The target is acyl carrier protein from Bacillota: MLAKLKEIIASIMKIDVSGITEASRLKEDLKADSLDKINMLMALEEAYDIEMDEDEALAFKTVGDVVEYLAKEL

The starting binder is a nanobody, numbered sequentially along its chain: QVQLVESGGGLVQAGGSLRLSCAASGSIAAYRIPGWYRQAPGKQRELVAAILSSGRIEYADSVKGRFTLSRDNAKNTVYLQMNSLKPEDTAVYYCNVYGRRQYWGQGTQVTVSS

Structure prediction before any mutation:
Amino acid sequence: MLAKLKEIIASIMKIDVSGITEASRLKEDLKADSLDKINMLMALEEAYDIEMDEDEALAFKTVGDVVEYLAKEL
Amino acid sequence: QVQLVESGGGLVQAGGSLRLSCAASGSIAAYRIPGWYRQAPGKQRELVAAILSSGRIEYADSVKGRFTLSRDNAKNTVYLQMNSLKPEDTAVYYCNVYGRRQYWGQGTQVTVSS
């Protein structure tokens, strides 16, 4: 799960994802703004064939928050 | 199937304003995240502004305070008011809505001269 999420983050953010952990902070560590989170939401919905709550996605703070959300939805 | 048609692009001097329009062939309310992207020469397409399902509007940091996204559901139209334009805003601007996938317009060129 984390490995696939890292690939999605790499495609959207164009950053080196090798050091990303579940503790990594989306804004502070990855520099993701709200639009980056919206792009990530769309990419995740397509990759996993799910529908995500937009407000919950914008509230994600860490990579672990995303992993936890996906674990509940899948 | 939705069709999107952008208009309002053109050439403007720095500091000027333009208003982009995006007319949809069907109900925009049936789609999520209506908004605008732009692609400058040699750069990747980037999301500029979008309306969330809650009605909340999000902007890229580079355009906050200068651009205003709005929607007129009665006309099935999305607008992007661009003020205080800079040469860096030069790009092809694309209207977008999201269903099970993203749907794109043909793009409209915005050129800001110094």
């Amino acid at each position: 799960m984390l490995a696939k999420l890292k690939e999605i983050i790499a495609s959207i953010m164009k950053i080196d994802v090798s050091g990303i952990t579940e503790a990594s902070r989306l804004k502070e560590d990855l520099k993701a703004d709200s639009l980056d989170k919206i792009n990530m939401l769309m990419a995740l919905e397509e990759a996993y064939d799910i529908e995500m709550d937009e407000d919950e996605a914008l509230a994600f703070k860490t990579v672990g928050d995303v992993v936890e959300y996906l674990a509940k939805e899948l | 199937q939705v069709q999107l048609v952008e208009s309002g692009g053109g050439l403007v001097q720095a500091g000027g304003s333009l208003r982009l329009s995006c007319a949809a062939s069907g109900s925009i309310a049936a789609y999520r995240i209506p908004g605008w992207y732009r692609q400058a020469p040699g750069k990747q397409r980037e999301l500029v502004a979008a309306i969330l399902s809650s009605g909340r509007i999000e902007y890229a940091d580079s355009v906050k305070g200068r651009f205003t996204l709005s929607r007129d559901n009665a006309k099935n139209t999305v607008y992007l008011q661009m003020n205080s334009l800079k040469p860096e805003d030069t790009a092809v601007y694309y209207c977008n809505v999201y269903g099970r996938r993203q749907y794109w317009g043909q793009g409209t060129q915005v050129t800001v001269s110094s």

All structures and binding effects described here come from a computer model, and none has been measured.

What happens when the starting design, our first reference, receives R32Y/I33H/E58N?

Prediction: The mutant is expected to be a much weaker binder. In the reference, Arg32 of CDR1 forms salt bridges with the target's Glu45 and Glu54, and its neighbour Ile33 lies against target Ile38, Met42 and Glu54. Glu58 of CDR2 hydrogen-bonds to target Ser34. The mutant cannot be placed reliably on the target, so its new contacts are unknown, and any of the changes could be responsible.

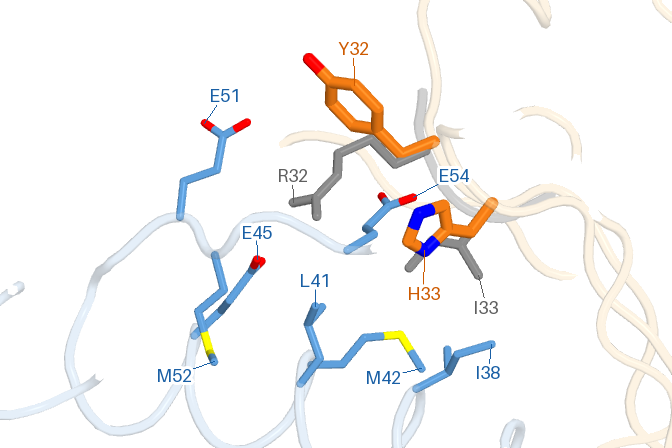
R32Y and I33H are overlaid on the reference pose near target Ile38, Met42, Glu45 and Glu54, with old side chains gray, new ones orange and target residues blue. In every panel, a dashed line is a polar contact in that particular model; the text counts only contacts that most of the models share.

How does R32Y/I33Y/R100K fare, with two tyrosines side by side in CDR1?

Prediction: A far weaker binder is expected, with no dependable bound structure. Arg100 of CDR3 only grazes target Glu46, and lysine keeps its charge. Suspicion therefore falls on the tyrosines, which remove a positive charge facing two glutamates and add bulk where the binder's Ile33 sits.

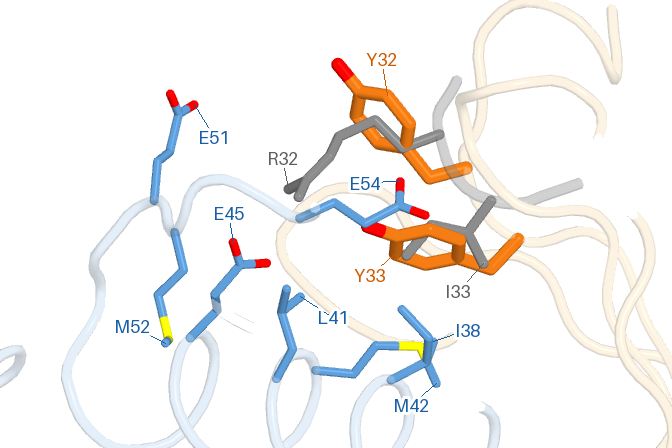
I33Y and R32Y are shown with target Ile38, Met42, Glu45 and Glu54.

What if the side chains shrink, as in R32G/Y98V?

Prediction: This mutant is also expected to bind much more weakly. Tyr98 of CDR3 rests on target Met42 and Glu45 and donates a hydrogen bond to the latter. The new arrangement is uncertain, but neither glycine nor valine has a polar side chain, so that glutamate presumably loses its partners in both loops.

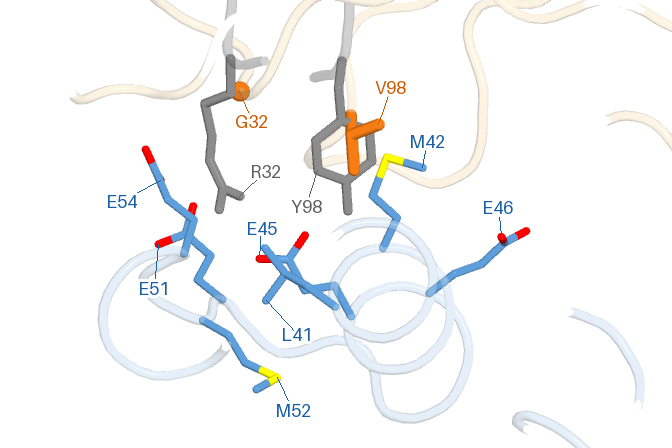
Y98V and R32G appear beside target Met42, Glu45 and Glu54.

Turning to CDR2, what does L52R/S53V do?

Prediction: It is expected to make a much weaker binder. The binder's Leu52 nestles against target Ile38 and Leu58, while its Ser53 hydrogen-bonds to target Glu54 through both backbone and side chain. No trustworthy complex emerges for the mutant. Arginine would bring charge into a greasy patch and valine would remove a hydroxyl, though their effects cannot be separated.

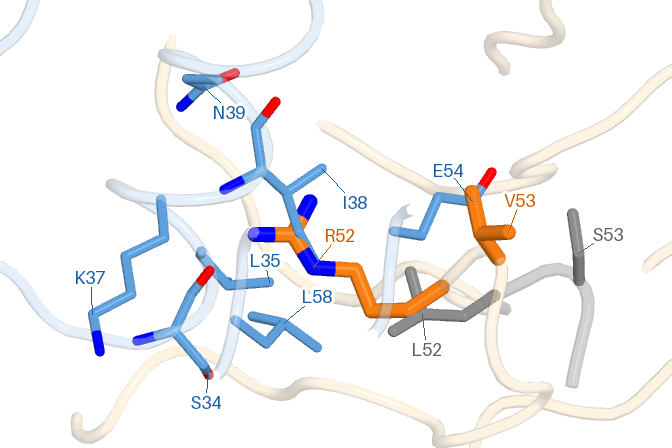
L52R and S53V are laid onto the reference pose near target Ile38, Glu54 and Leu58.

What does R32H do on its own?

Prediction: This one change is enough for a far weaker expected binder. Besides its salt bridges, the binder's Arg32 hydrogen-bonds to the backbone of target Met52. Histidine is shorter and mostly neutral, so it probably cannot span the same acidic site, and the model finds no settled placement.

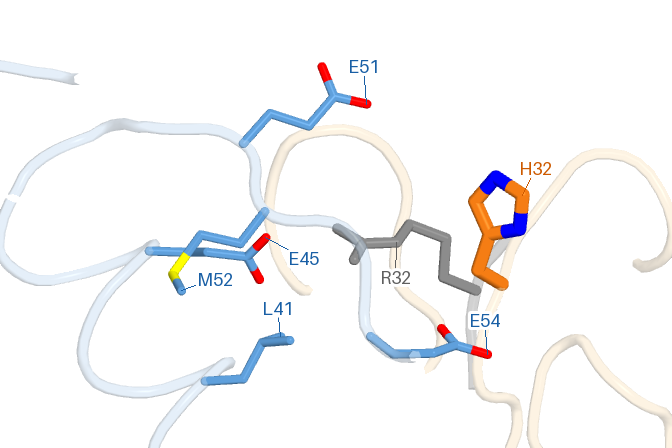
R32H is shown among target Glu45, Met52 and Glu54.

And a hydrophobic residue there, R32L?

Prediction: Again we expect a much weaker binder, with its position unresolved. Leucine can imitate the hydrocarbon stem of arginine but not its charged tip. Together with the histidine result, this suggests that the target's Glu45 and Glu54 call for a long, positive hydrogen-bond donor.

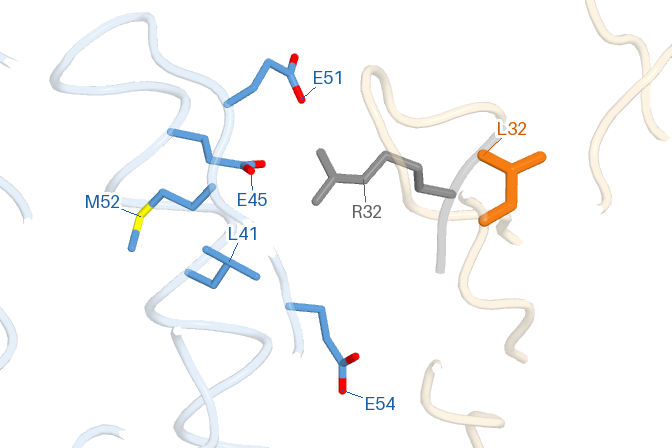
R32L is drawn with target Leu41, Glu45, Met52 and Glu54.

Where does L52H/Y59D/R100Y leave the design?

Prediction: Much weaker binding is expected. The binder's Tyr59 and Arg100 only brush target Leu35 and Glu46, respectively, whereas its Leu52 covers a hydrophobic patch. A polar histidine may suit that patch poorly, and aspartate adds negative charge against an acidic target. Without a reliable complex, both explanations remain guesses.

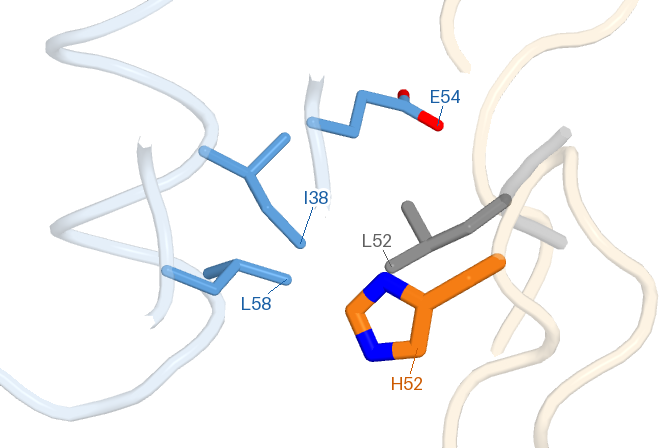
L52H appears with target Ile38, Glu54 and Leu58.

What about one change in each CDR, R32L/L52T/Y98I?

Prediction: The mutant is expected to be a far weaker binder, and its contacts cannot be assigned. R32L already does heavy damage alone. Threonine offers less surface to target Ile38 and Leu58, and isoleucine cannot hydrogen-bond to target Glu45, but we cannot tell whether either adds to the loss.

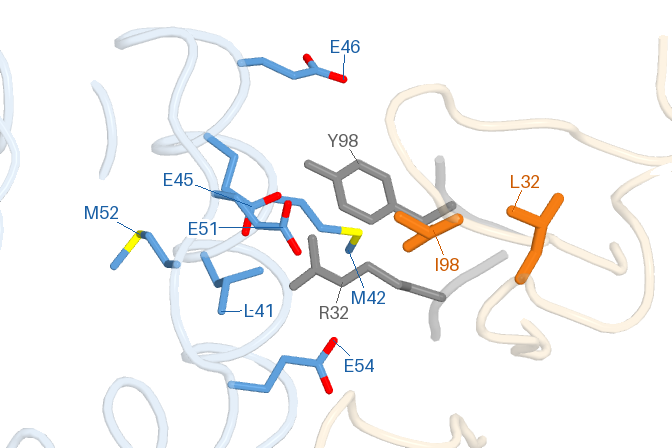
R32L and Y98I are superimposed on the reference pose beside target Met42, Glu45 and Glu54.

What follows from two phenylalanines, E58F/Y98F?

Prediction: This mutant is expected to be a stronger binder, and it becomes the reference. The binder's Phe58 gives up the glutamate's hydrogen bond to target Ser34 but still touches that residue and now reaches target Ile38 and Leu58. In CDR3, Phe98 stays against target Met42 and Glu45 without the tyrosine's hydrogen bond.

Elsewhere, binder Leu47 gains contact with target Ile38, and binder Leu52 with target Glu54. In CDR1, Arg32 loses its bond to the target's Met52 backbone, and Ile33 leaves target Glu54. Wider hydrophobic coverage and less negative charge plausibly outweigh the lost hydrogen bonds, although the credit belongs to the pair.

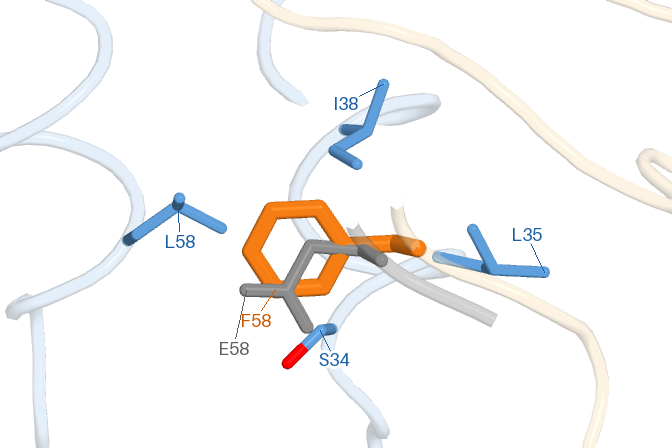
E58F is shown with target Ser34, Leu35, Ile38 and Leu58.

With both phenylalanines carried forward, how does I33T/S54N/Y59F compare?

Prediction: It is expected to bind much more weakly, and no clear binding mode is found. The binder's Ser54 and Tyr59 are at the fringe of the interface, while its Ile33 leans on target Ile38 and Met42. Putting threonine's hydroxyl in that nonpolar spot is a likely cause, though it is not tested alone.

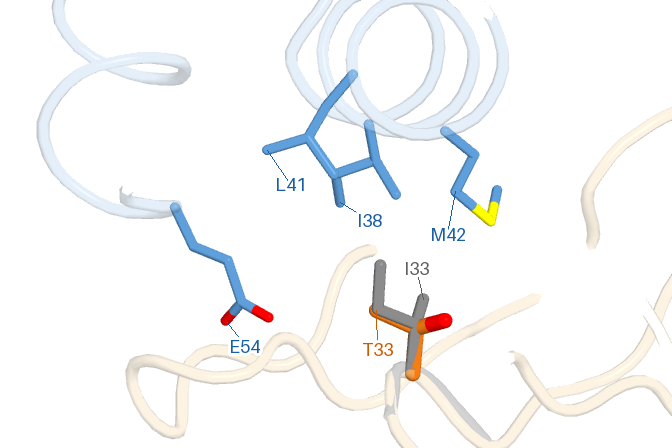
I33T is placed on the reference pose near target Ile38, Leu41 and Met42.

Suppose both rings become charged residues, F58E/F98K: what then?

Prediction: The expected result is a much weaker binder. The binder's restored Glu58 hydrogen-bonds to target Ser34 and touches target Leu35, and its Lys98 forms a salt bridge with target Glu45. These look attractive, yet the ring contacts with target Ile38, Leu58 and Met42 are gone. At these two positions, polar pairing apparently does not repay the loss of hydrophobic packing.

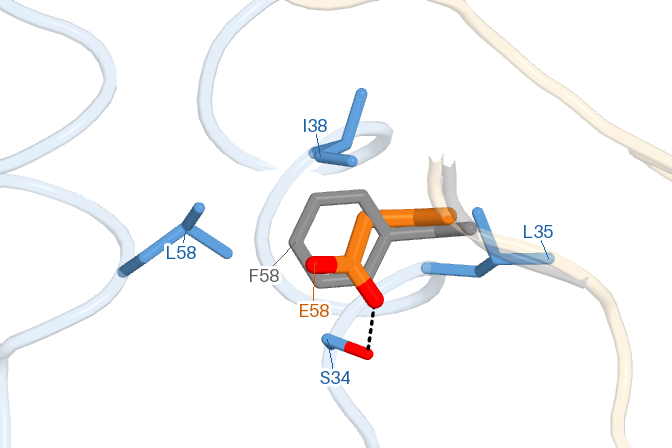
F58E is drawn beside target Ser34, Leu35, Ile38 and Leu58.

What is the effect of trimming side chains with I33G/S53A/F58S?

Prediction: We expect a far weaker binder. The changes strip away side chains that cover target Ile38, Met42 and Leu58, along with a hydroxyl that bonds to target Glu54. The mutant has no well-defined placement, but lost nonpolar surface is a reasonable explanation.

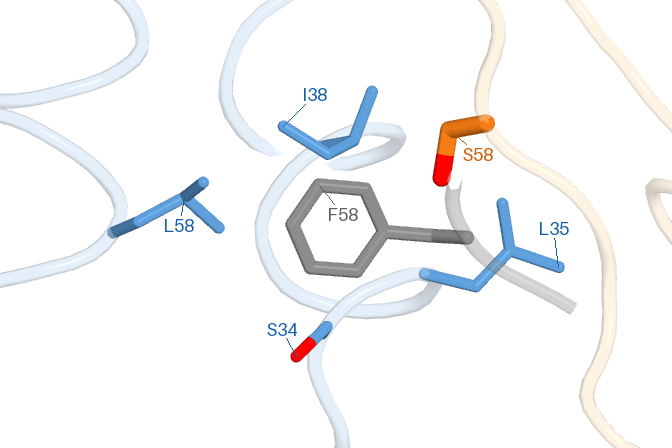
F58S appears near target Ser34, Ile38 and Leu58.

How does the design respond to S53T/F98I/R100M?

Prediction: It is expected to become a much weaker binder. In this reference, the binder's Arg100 forms a salt bridge with target Asp49, which methionine cannot keep. Branched isoleucine may also fit target Met42 and Glu45 less well than a flat ring. The modelled complex is too uncertain to show which matters more.

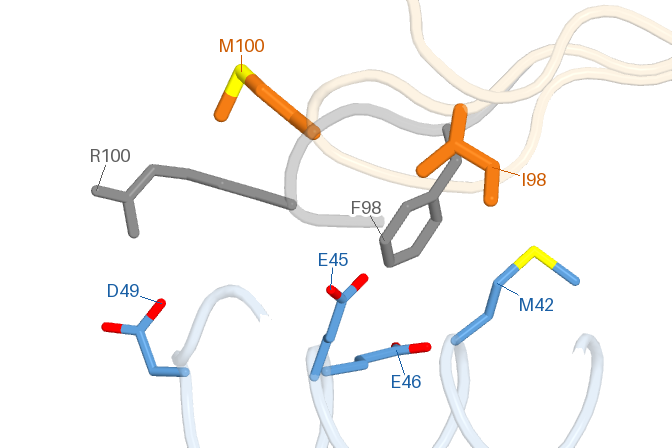
F98I and R100M are shown with target Met42, Glu45, Glu46 and Asp49.

What if bulk moves within CDR2, through L52A/F58W?

Prediction: Binding is expected to be far weaker, with no convincing docked arrangement. The binder's Leu52 and Phe58 share the patch formed by target Ile38 and Leu58. Alanine could leave a gap that tryptophan is badly placed to fill, or the larger ring could simply crowd the site.

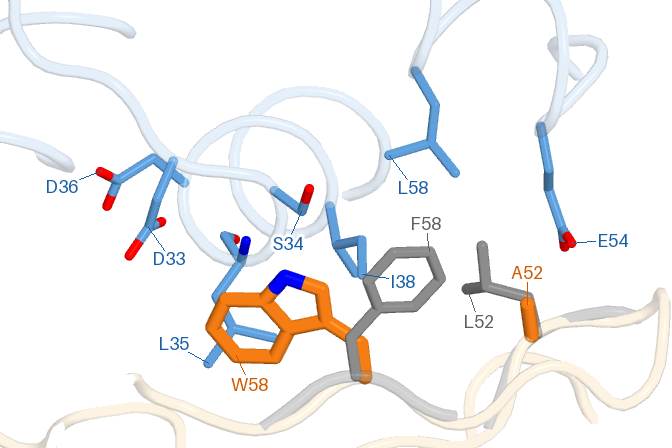
F58W and L52A are overlaid on the reference pose near target Ser34, Ile38, Glu54 and Leu58.

What does the single change S53R bring?

Prediction: The mutant is expected to bind about as well as the reference, which stays as it is. The binder's Arg53 loses serine's side-chain hydrogen bond to target Glu54, keeps the backbone one and gains a salt bridge with target Glu51. The trade seems roughly even, so the hydroxyl itself appears replaceable.

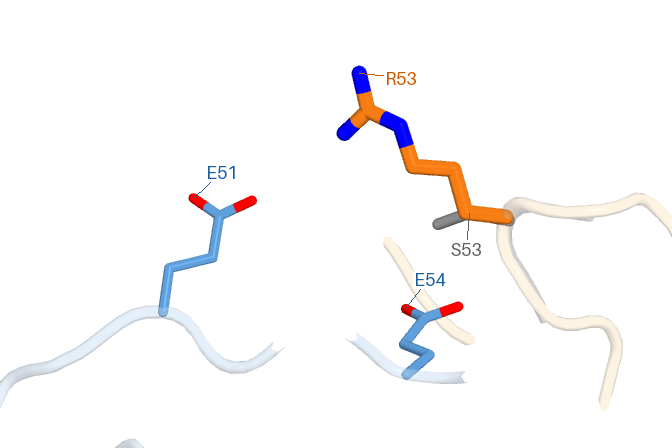
S53R is drawn with target Glu51 and Glu54.

And what of L52K/R100H/Q102K, which introduces two lysines?

Prediction: A much weaker binder is expected, and its geometry is unresolved. The binder's Leu52 contacts target Ile38, Glu54 and Leu58, and Gln102 of CDR3 lies on target Met42, so both lysines would land near nonpolar side chains. Histidine probably also gives up the bridge to target Asp49. An acidic target need not welcome positive charge everywhere.

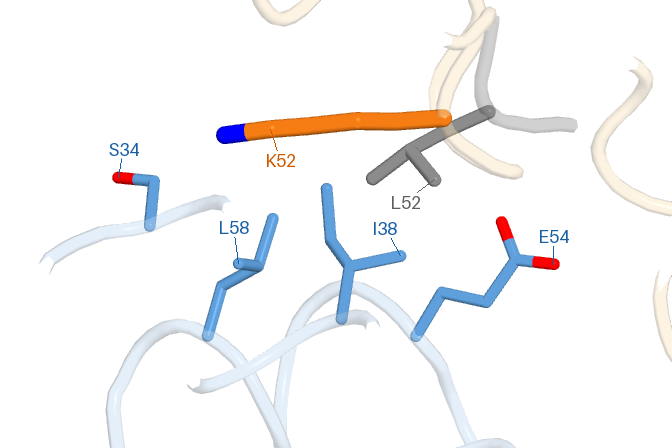
L52K is laid onto the reference pose beside target Ile38, Glu54 and Leu58.

At the base of CDR3, what comes of N96T?

Prediction: This mutant is expected to be a stronger binder and takes over as the reference. Neither asparagine nor threonine makes lasting contact with the target here, and the binder's Ile33 even loses touch with target Ile38. The contacts do not explain the gain. Threonine favors extended strands and might help support the loop, but that is conjecture.

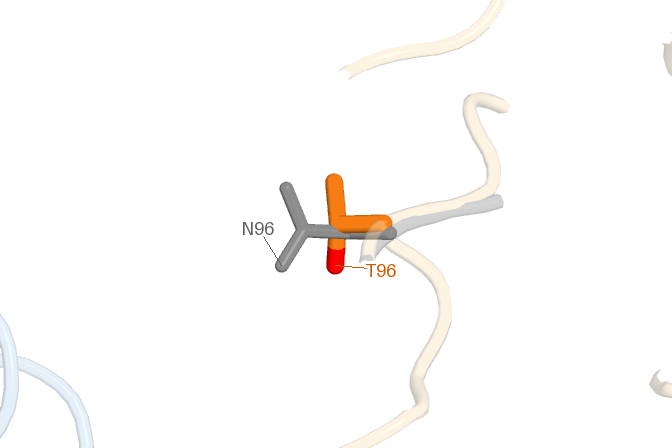
N96T is shown with no target residue close enough to draw.

Keeping Thr96, what do we get from I28L/G99R/R100K?

Prediction: A stronger binder is expected, and all three changes pass into the reference. Binder positions 28 and 99 have no persistent target contact before or after. Its Lys100 only skims target Glu46 in place of arginine's bridge to target Asp49, and its Arg32 loses packing against target Glu54 while keeping the salt bridge. Again the contacts offer no explanation. Loop shape or added positive charge near an acidic protein may contribute.

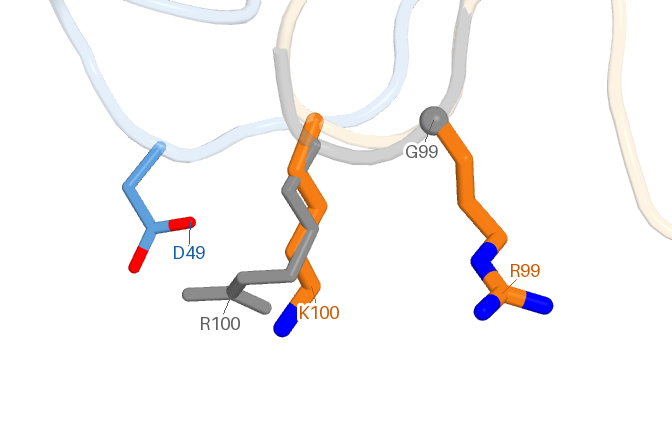
R100K and G99R appear with target Asp49.

What happens with the shorter side chains of I33V/F98V/Q102N?

Prediction: The mutant is expected to be a much weaker binder. The binder's Ile33, Phe98 and Gln102 all converge on target Met42. No secure placement is obtained, but shortening them together probably leaves that methionine poorly covered, even though each position keeps its broad polarity.

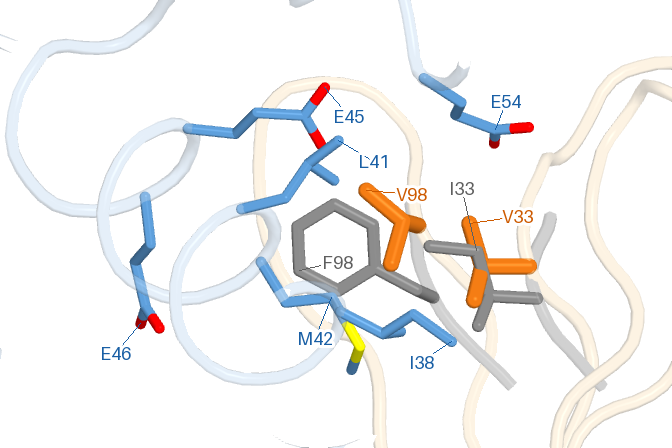
I33V and F98V are shown with target Ile38, Met42 and Glu45.

The best design overall carries I28L/E58F/N96T/Y98F/G99R/R100K and is expected to be a far stronger binder than the starting nanobody, with a confidently modelled interface. Its sequence is: QVQLVESGGGLVQAGGSLRLSCAASGSLAAYRIPGWYRQAPGKQRELVAAILSSGRIFYADSVKGRFTLSRDNAKNTVYLQMNSLKPEDTAVYYCTVFRKRQYWGQGTQVTVSS

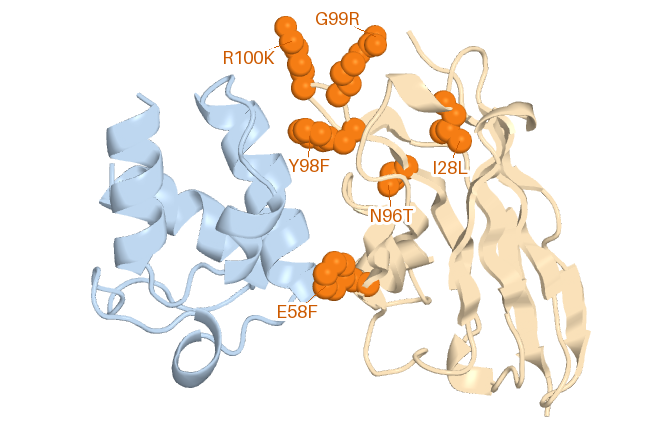
The whole final complex shows the target in pale blue and the binder in pale orange, with side chains that differ from the start as orange spheres.

What, then, does this target want from a binder? The predictions favor hydrophobic cover for its helical Ile38, Met42 and Leu58, with positive charge placed at the neighbouring glutamates. The clearest requirement is arginine at binder position 32, bridging target Glu45 and Glu54, since histidine or leucine alone is predicted to be very costly.

The evidence on packing comes from combined changes. It favors binder Leu52 and Phe58 over target Ile38 and Leu58, and binder Ile33, Phe98 and Gln102 around target Met42. Binder position 53 holds target Glu54 through its backbone and accepts serine or arginine. The framework also takes part, though these positions are never varied: its Leu47 lies on target Leu35, Ile38 and Asn39, its Tyr37 hydrogen-bonds to target Asn39, and its Gln44 touches target Lys14. Away from the steady contacts, the predictions favor Thr96 and the combination of Leu28, Arg99 and Lys100 in the binder.

They disfavor removing the binder's Arg32, shrinking the side chains that cover the hydrophobic patch, or making them polar or charged, even when that creates a new salt bridge.